User: The target is a Bro-N domain-containing protein from Eubacteriales: MDGIKTFTNKEFGTVRTIVKDGEPWFVGKDVAEILGYERTTKVISERIDDDDKFMVSSKTQSQFGIELGQRGGWLINESGLYSLILGSKLPKAKTFKR

The starting nanobody, numbered sequentially along its chain: EVQLQASGGGLVQPGGSLRLSCAASGISVRTSSMSWYRQAPGKQREVVATIGALFFIYYQDSVEGRFTISRDMAKNTVYLQMNSLKPEDTAVYFCNAKPLLSPDLQYWGQGTQVTVSS

Here is the predicted structure of the unmutated complex.
């Protein structure tokens, strides 16, 4: 586990990210909020395939060095992030759909 | 058929530079997460740098500031510019691709040897 990093894109924003084996696992709530979703946990649970998301429980979140709340939270990979981008109507998401 | 053709390795002195190239066919570097891995003798293969399909870029701590990963969409090619090379960078370097829309799949190129020695 490579620990938490913050990644910032000028047009997209700042997202807490864990890097595992060179792959990004984004904090799902951060991404969903940036993309304008109101029910962030529900959207991630319902729209993102199981292979594209990973739950960090309240018991294990300190091992990852992140604070996700009492119930923990979802991490999502780039494929999961792309799925949320495709469903978003915000203008900034349009850049990534191209 | 997906092919990743890695090239650009060689023998250089400490402090030197090399640019590795990974030419892809059958897969788009624009819509794939592209990584460089390396494996030194007797060690496990490790990720060196990744340029994601969206906006993610990652470097292993030991190479950050010295290596730069980039891609050229017109040539469908990914590069690893390696500056200030050290003997500990000696390894076989491999290109890896993971399509954004098919995350179960990944593809490996042939290795290219990088040797940093006096």

Every structure and binding outcome discussed here comes from computation rather than measurement.

What does F55R+L100I do to the starting design?

Expert: It is predicted to impair binding. Originally, Phe55 in CDR2 sits against the target's Asn9, Phe12, Phe26, Leu81 and Phe96, while Leu100 in CDR3 lies on target Glu78, Ser79 and Tyr82. The mutant has no reliable pose. A charge probably suits that largely hydrophobic pocket poorly, but the two effects cannot be separated. The starting design remains the current lead.

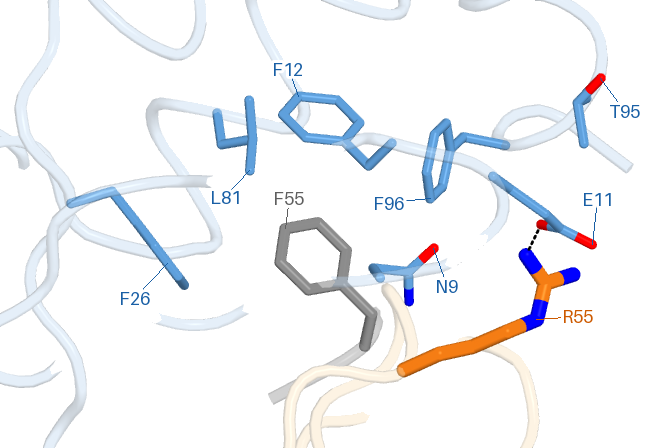
F55R near target Phe12, Phe26, Leu81 and Phe96, with the old side chain gray, the new one orange and target residues blue. Only one of the repeated predictions is pictured each time, with dashes for its possible hydrogen bonds; only those that persist from model to model count as bonds in the text.

User: What about Y58F+L100A?

Expert: Computed binding goes down sharply, and both substitutions are dropped. Tyr58 in CDR2, which rests on the target's Val19 and Gly22, loses its hydroxyl, and Leu100 shrinks to a methyl side chain. Alanine would likely cover much less of target Glu78, Ser79 and Tyr82, though with two changes and no dependable pose the cause stays open.

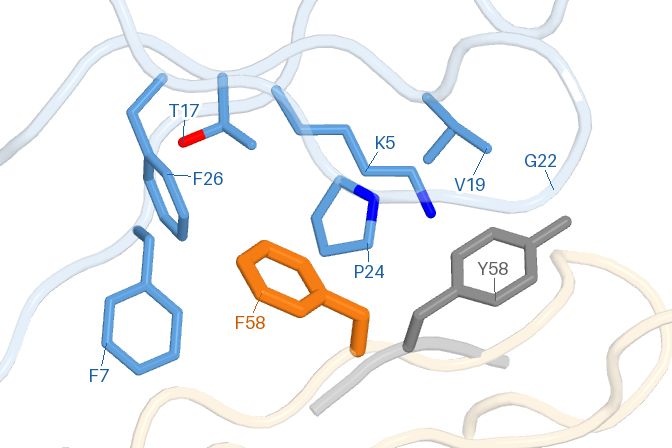
Y58F with target Val19, Gly22 and Pro24 nearby.

User: And F56L on its own?

Expert: The predicted effect is strongly negative, so Phe56 stays. This CDR2 ring nestles among the target's Phe7, Val19, Glu23 and Pro24, and with leucine the binder cannot be placed with confidence. Hydrophobicity alone seems insufficient here: the site may need the broad, flat face of a ring.

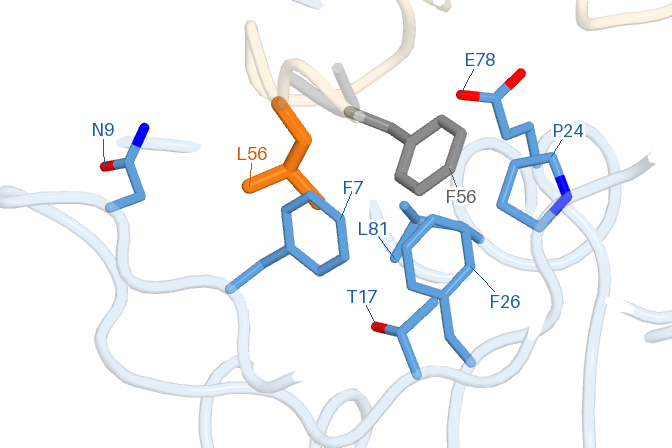
F56L beside target Phe7, Pro24 and Phe26.

User: How does L54I+D104R fare?

Expert: This mutant is predicted to improve binding and becomes the current lead. In CDR2, Leu54 has a backbone hydrogen bond to the target's Glu78 and touches its Leu81. Ile54 keeps both and adds target Tyr82, Ile85 and Phe96, suggesting that its branching fits this hydrophobic patch better. In CDR3, Asp104 sits close to the like charge of target Asp51, whereas Arg104 forms a salt bridge with it. Both changes are plausible contributors, and neither can take the credit alone.

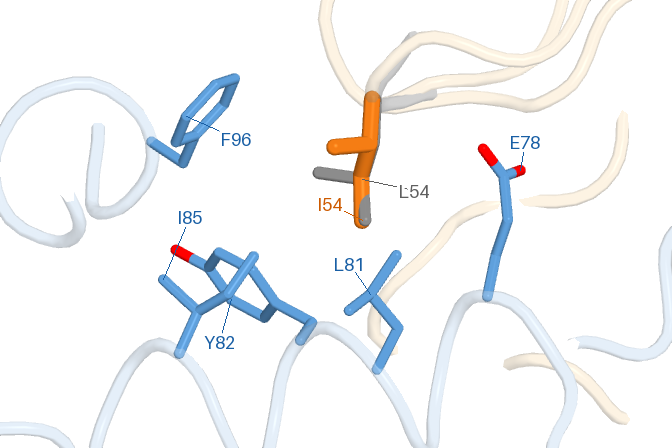
L54I among target Glu78, Leu81, Tyr82, Ile85 and Phe96.

User: What happens with R30S+K98G?

Expert: Computed binding goes down, leaving the current lead unchanged. The binder's Arg30 in CDR1 only grazes the target's Arg98, while the binder's Lys98 in CDR3 forms a salt bridge with target Glu23. Neither replacement keeps a stable contact. Losing the charge pair is the likelier cause, although the serine may contribute.

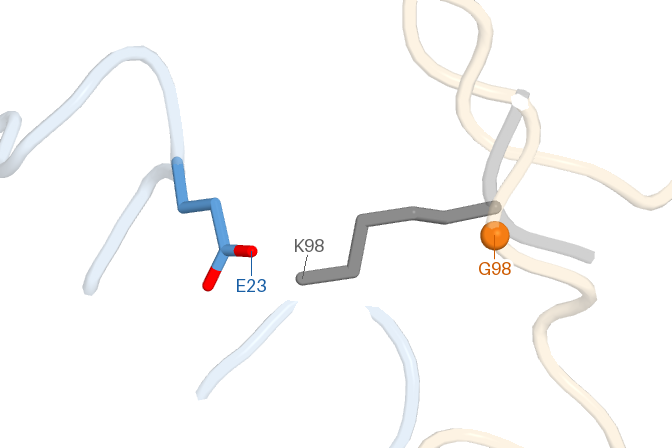
K98G opposite target Glu23.

User: What is the effect of P103K?

Expert: Predicted binding is essentially unchanged, and the current lead keeps its proline. Pro103 in CDR3 leans on the target's Ser79, whereas lysine finds no lasting partner. Elsewhere, the binder's Ile54 gains contact with target Glu78. The proline's contact may be minor, or the gain may offset its loss.

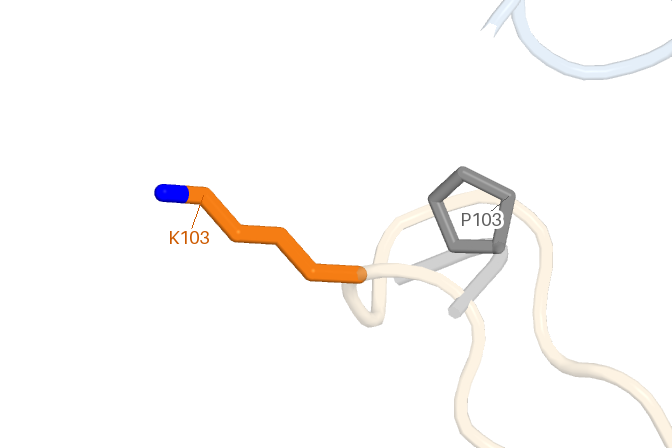
P103K, with the old binder laid onto the new pose and no target residue close enough to be drawn.

User: And F56Y?

Expert: The predicted effect is negative, so it is not kept. In the current lead, Phe56 contacts the target's Phe7, Val19 and Pro24. Tyrosine retains Phe7 and Pro24 but trades Val19 for Phe26, and the binder's Ile54 again picks up target Glu78. The added hydroxyl may nudge the ring out of its preferred position.

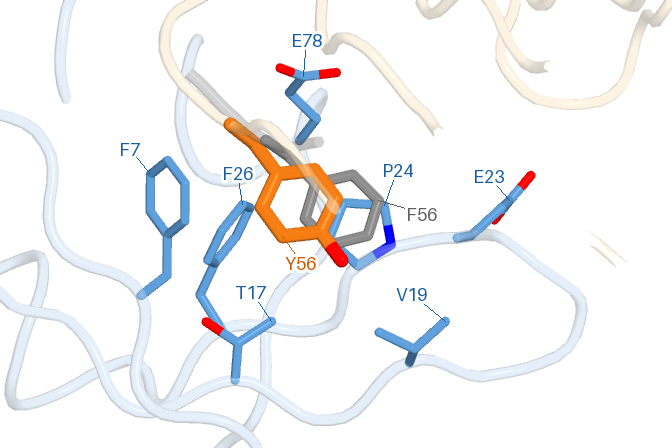
F56Y surrounded by target Phe7, Val19, Pro24 and Phe26.

User: What does F56W do?

Expert: It is predicted to impair binding as well. Tryptophan makes the same trade of target Val19 for Phe26, with the same extra contact from Ile54. Since leucine, tyrosine and tryptophan all fall short, the site appears to want a ring of just phenylalanine's size, and Phe56 is retained.

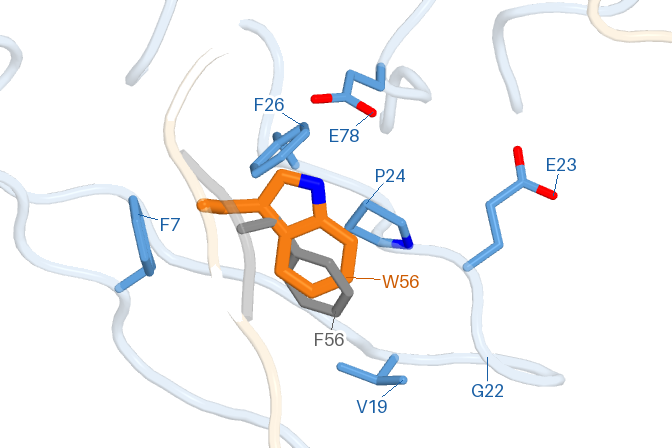
F56W with target Phe7, Val19, Pro24 and Phe26.

User: How about Y58W?

Expert: Computed binding goes up, and this mutant is now the current lead. Trp58 lies on the target's Val19 and Gly22, just as tyrosine does. Nearby, the binder's framework Val47 regains contact with target Asp21, and Phe56 with target Glu23. The larger ring may cover this strand and loop more fully and help its neighbors settle against them.

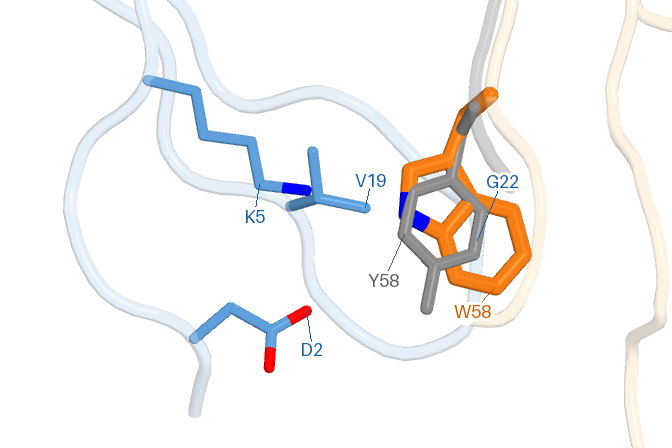
Y58W next to target Val19 and Gly22.

User: What comes of F55Y?

Expert: The predicted effect is negative and large, so Phe55 stays. Phenylalanine touches the target's Asn9, Phe12, Phe26 and Leu81, but tyrosine keeps only Asn9. The pocket probably has neither room nor a good partner for a hydroxyl. A dislike of polar groups would also fit the earlier mutant containing Arg55.

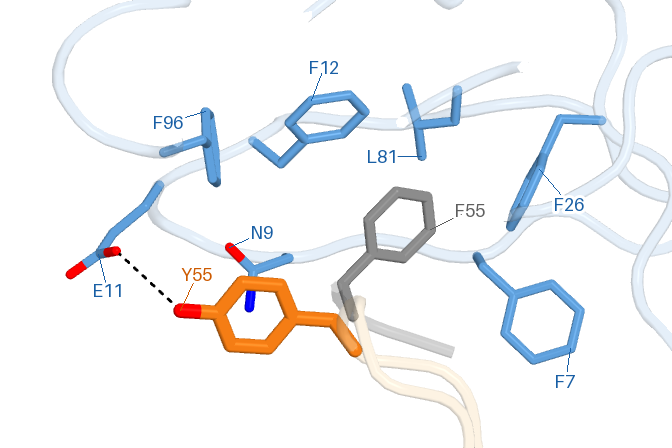
F55Y near target Asn9, Phe12, Phe26 and Leu81.

User: And S33G+I57L?

Expert: The pair is predicted to impair binding and is set aside. Position 33 in CDR1 only brushes the target's Glu78, and position 57 in CDR2 only brushes its Phe7, both before and after. These contacts do not explain the decline. Altered loop flexibility or shape is one possibility.

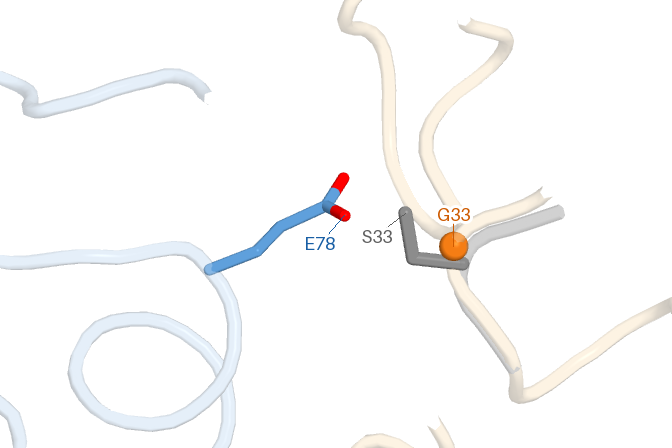
S33G near target Glu78.

User: What does G52N do?

Expert: Computed binding goes down steeply, and the glycine is kept. Gly52 in CDR2 makes only slight contact with the target's Glu78, yet asparagine leaves no trustworthy pose. Glycine takes little space and allows unusual backbone angles, so a side chain here might crowd the target or distort the loop carrying Ile54, Phe55 and Phe56.

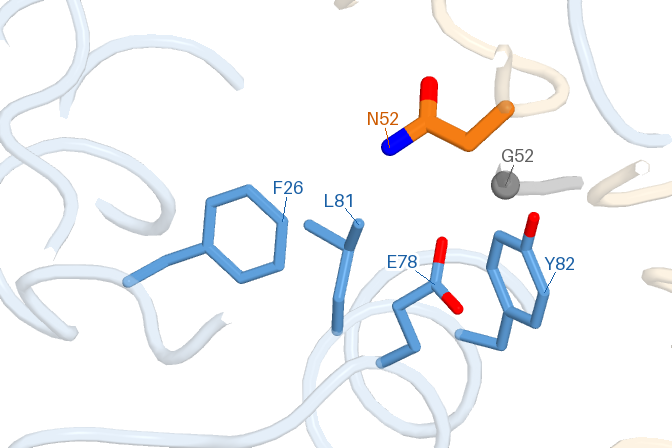
G52N with target Phe26, Glu78, Leu81 and Tyr82.

User: How does W58Y+R104I compare with the current lead?

Expert: Its predicted effect is negative, so Trp58 and Arg104 both remain. Tyr58 holds the target's Val19 but loses its Gly22, and Ile104 cannot form the salt bridge to target Asp51. The binder's Phe56 and Pro103 also lose touch with target Glu23 and Ser79, respectively. This agrees with the earlier gain from Y58W, but does not show how much the salt bridge matters by itself.

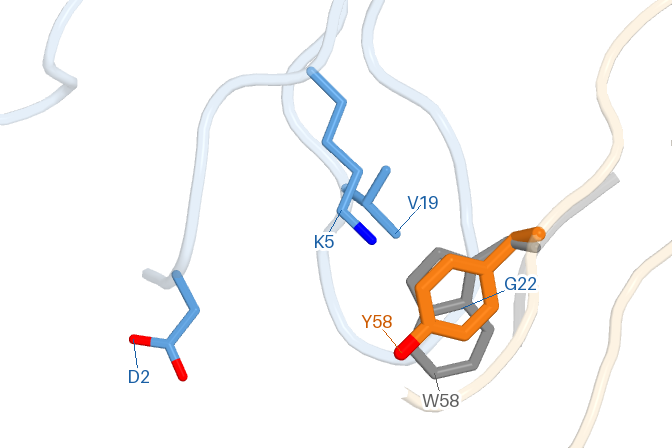
W58Y beside target Val19 and Gly22.

User: What about I54K?

Expert: It is predicted to impair binding severely and is not carried forward. Ile54 contacts the target's Glu78, Leu81, Tyr82, Ile85 and Phe96. Lysine keeps only Tyr82, loses the backbone hydrogen bond to Glu78 and bonds to the backbone of target Arg98 instead.

The whole pose shifts. The binder's Phe55 leaves target Phe26 for Ile85 and Phe96, Val47 loses target Asp21, and Tyr37 replaces Thr50 in bonding to the backbone of target Gly22. The hydrophobic patch probably cannot accommodate a charge, which would force this rearrangement.

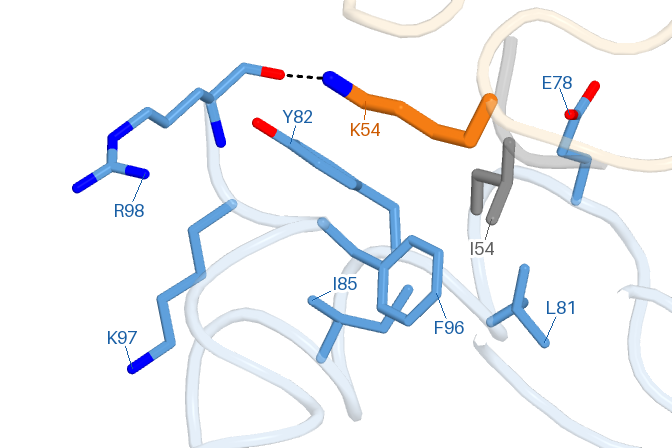
I54K amid target Glu78, Leu81, Tyr82, Ile85, Phe96 and Arg98.

User: And T31F?

Expert: The predicted effect is positive, making this mutant the current lead. Thr31 in CDR1 has no consistent contact with the target, whereas phenylalanine reaches the target's Arg98 and lies against it. Aromatic rings pair well with arginine's long chain and flat charged group, so the gain likely comes from this added contact.

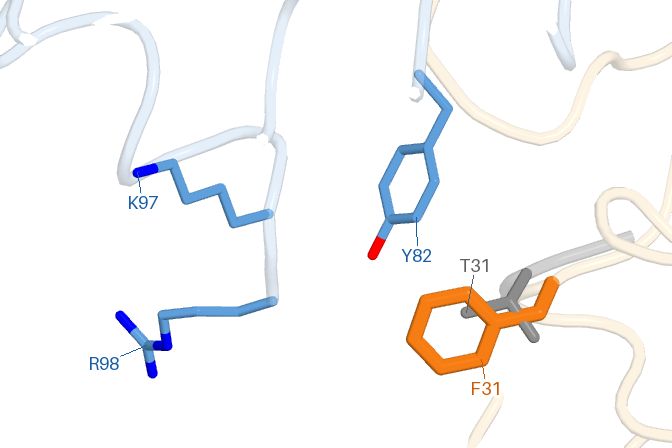
T31F near target Tyr82, Lys97 and Arg98.

User: What happens with R30T?

Expert: Computed binding goes down, so Arg30 is kept. In the current lead, this CDR1 arginine hydrogen-bonds to the backbone of the target's Arg98. Threonine also bonds to that residue, but through its own backbone. Arginine's reach may allow a more favorable arrangement, which would fit the earlier mutant containing Ser30, though the contacts alone do not settle it.

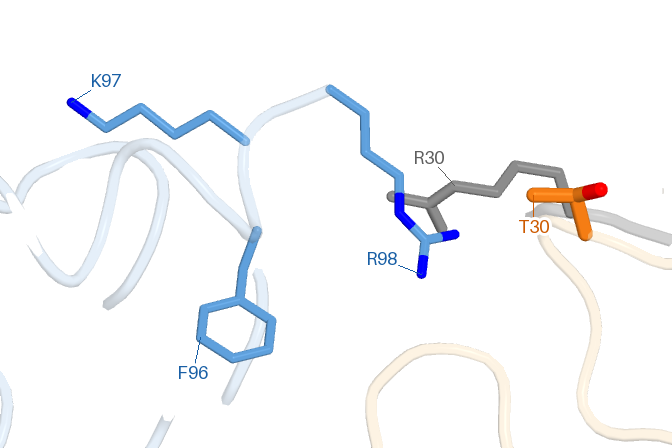
R30T with target Phe96, Lys97 and Arg98.

User: Which design is best overall, and what does this target want from a binder?

Expert: The best carries T31F+L54I+Y58W+D104R. It is predicted to bind far better than the starting design, with a confidently modelled interface.

Its sequence: EVQLQASGGGLVQPGGSLRLSCAASGISVRFSSMSWYRQAPGKQREVVATIGAIFFIWYQDSVEGRFTISRDMAKNTVYLQMNSLKPEDTAVYFCNAKPLLSPRLQYWGQGTQVTVSS

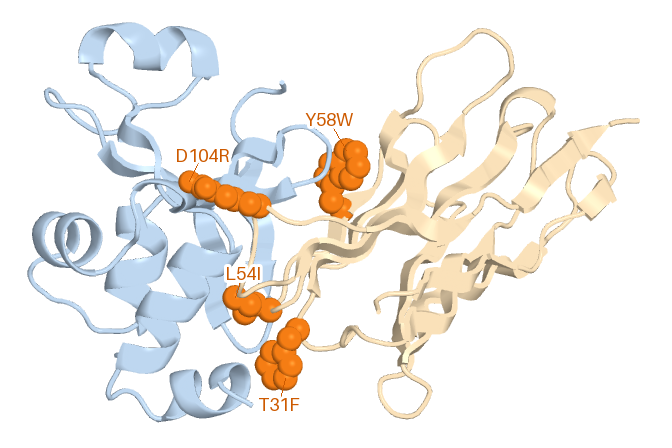
The whole final complex, with the target pale blue, the binder pale orange and the side chains that differ from the start as orange spheres.

The predictions favor a closely fitted hydrophobic core in CDR2. They support Ile54 on the target's helical patch around Leu81, Tyr82, Ile85 and Phe96, Phe55 against target Phe12, Phe26 and Leu81, and Phe56 among target Phe7, Val19 and Pro24. A larger ring, Trp58, suits target Val19 and Gly22, and position 52 is best left as glycine.

Around that core, they favor Phe31 and Arg30 in CDR1, both engaging the target's Arg98. In CDR3, the best design pairs Lys98 with target Glu23 and Arg104 with target Asp51, and lays Leu100 across target Glu78, Ser79 and Tyr82. The evidence for those three is less direct, since each changes only alongside another substitution. Position 103 appears more tolerant.

The predictions argue against a charge at 54, polar groups at 55, a smaller or larger side chain at 56, asparagine at 52 and shortening Arg30.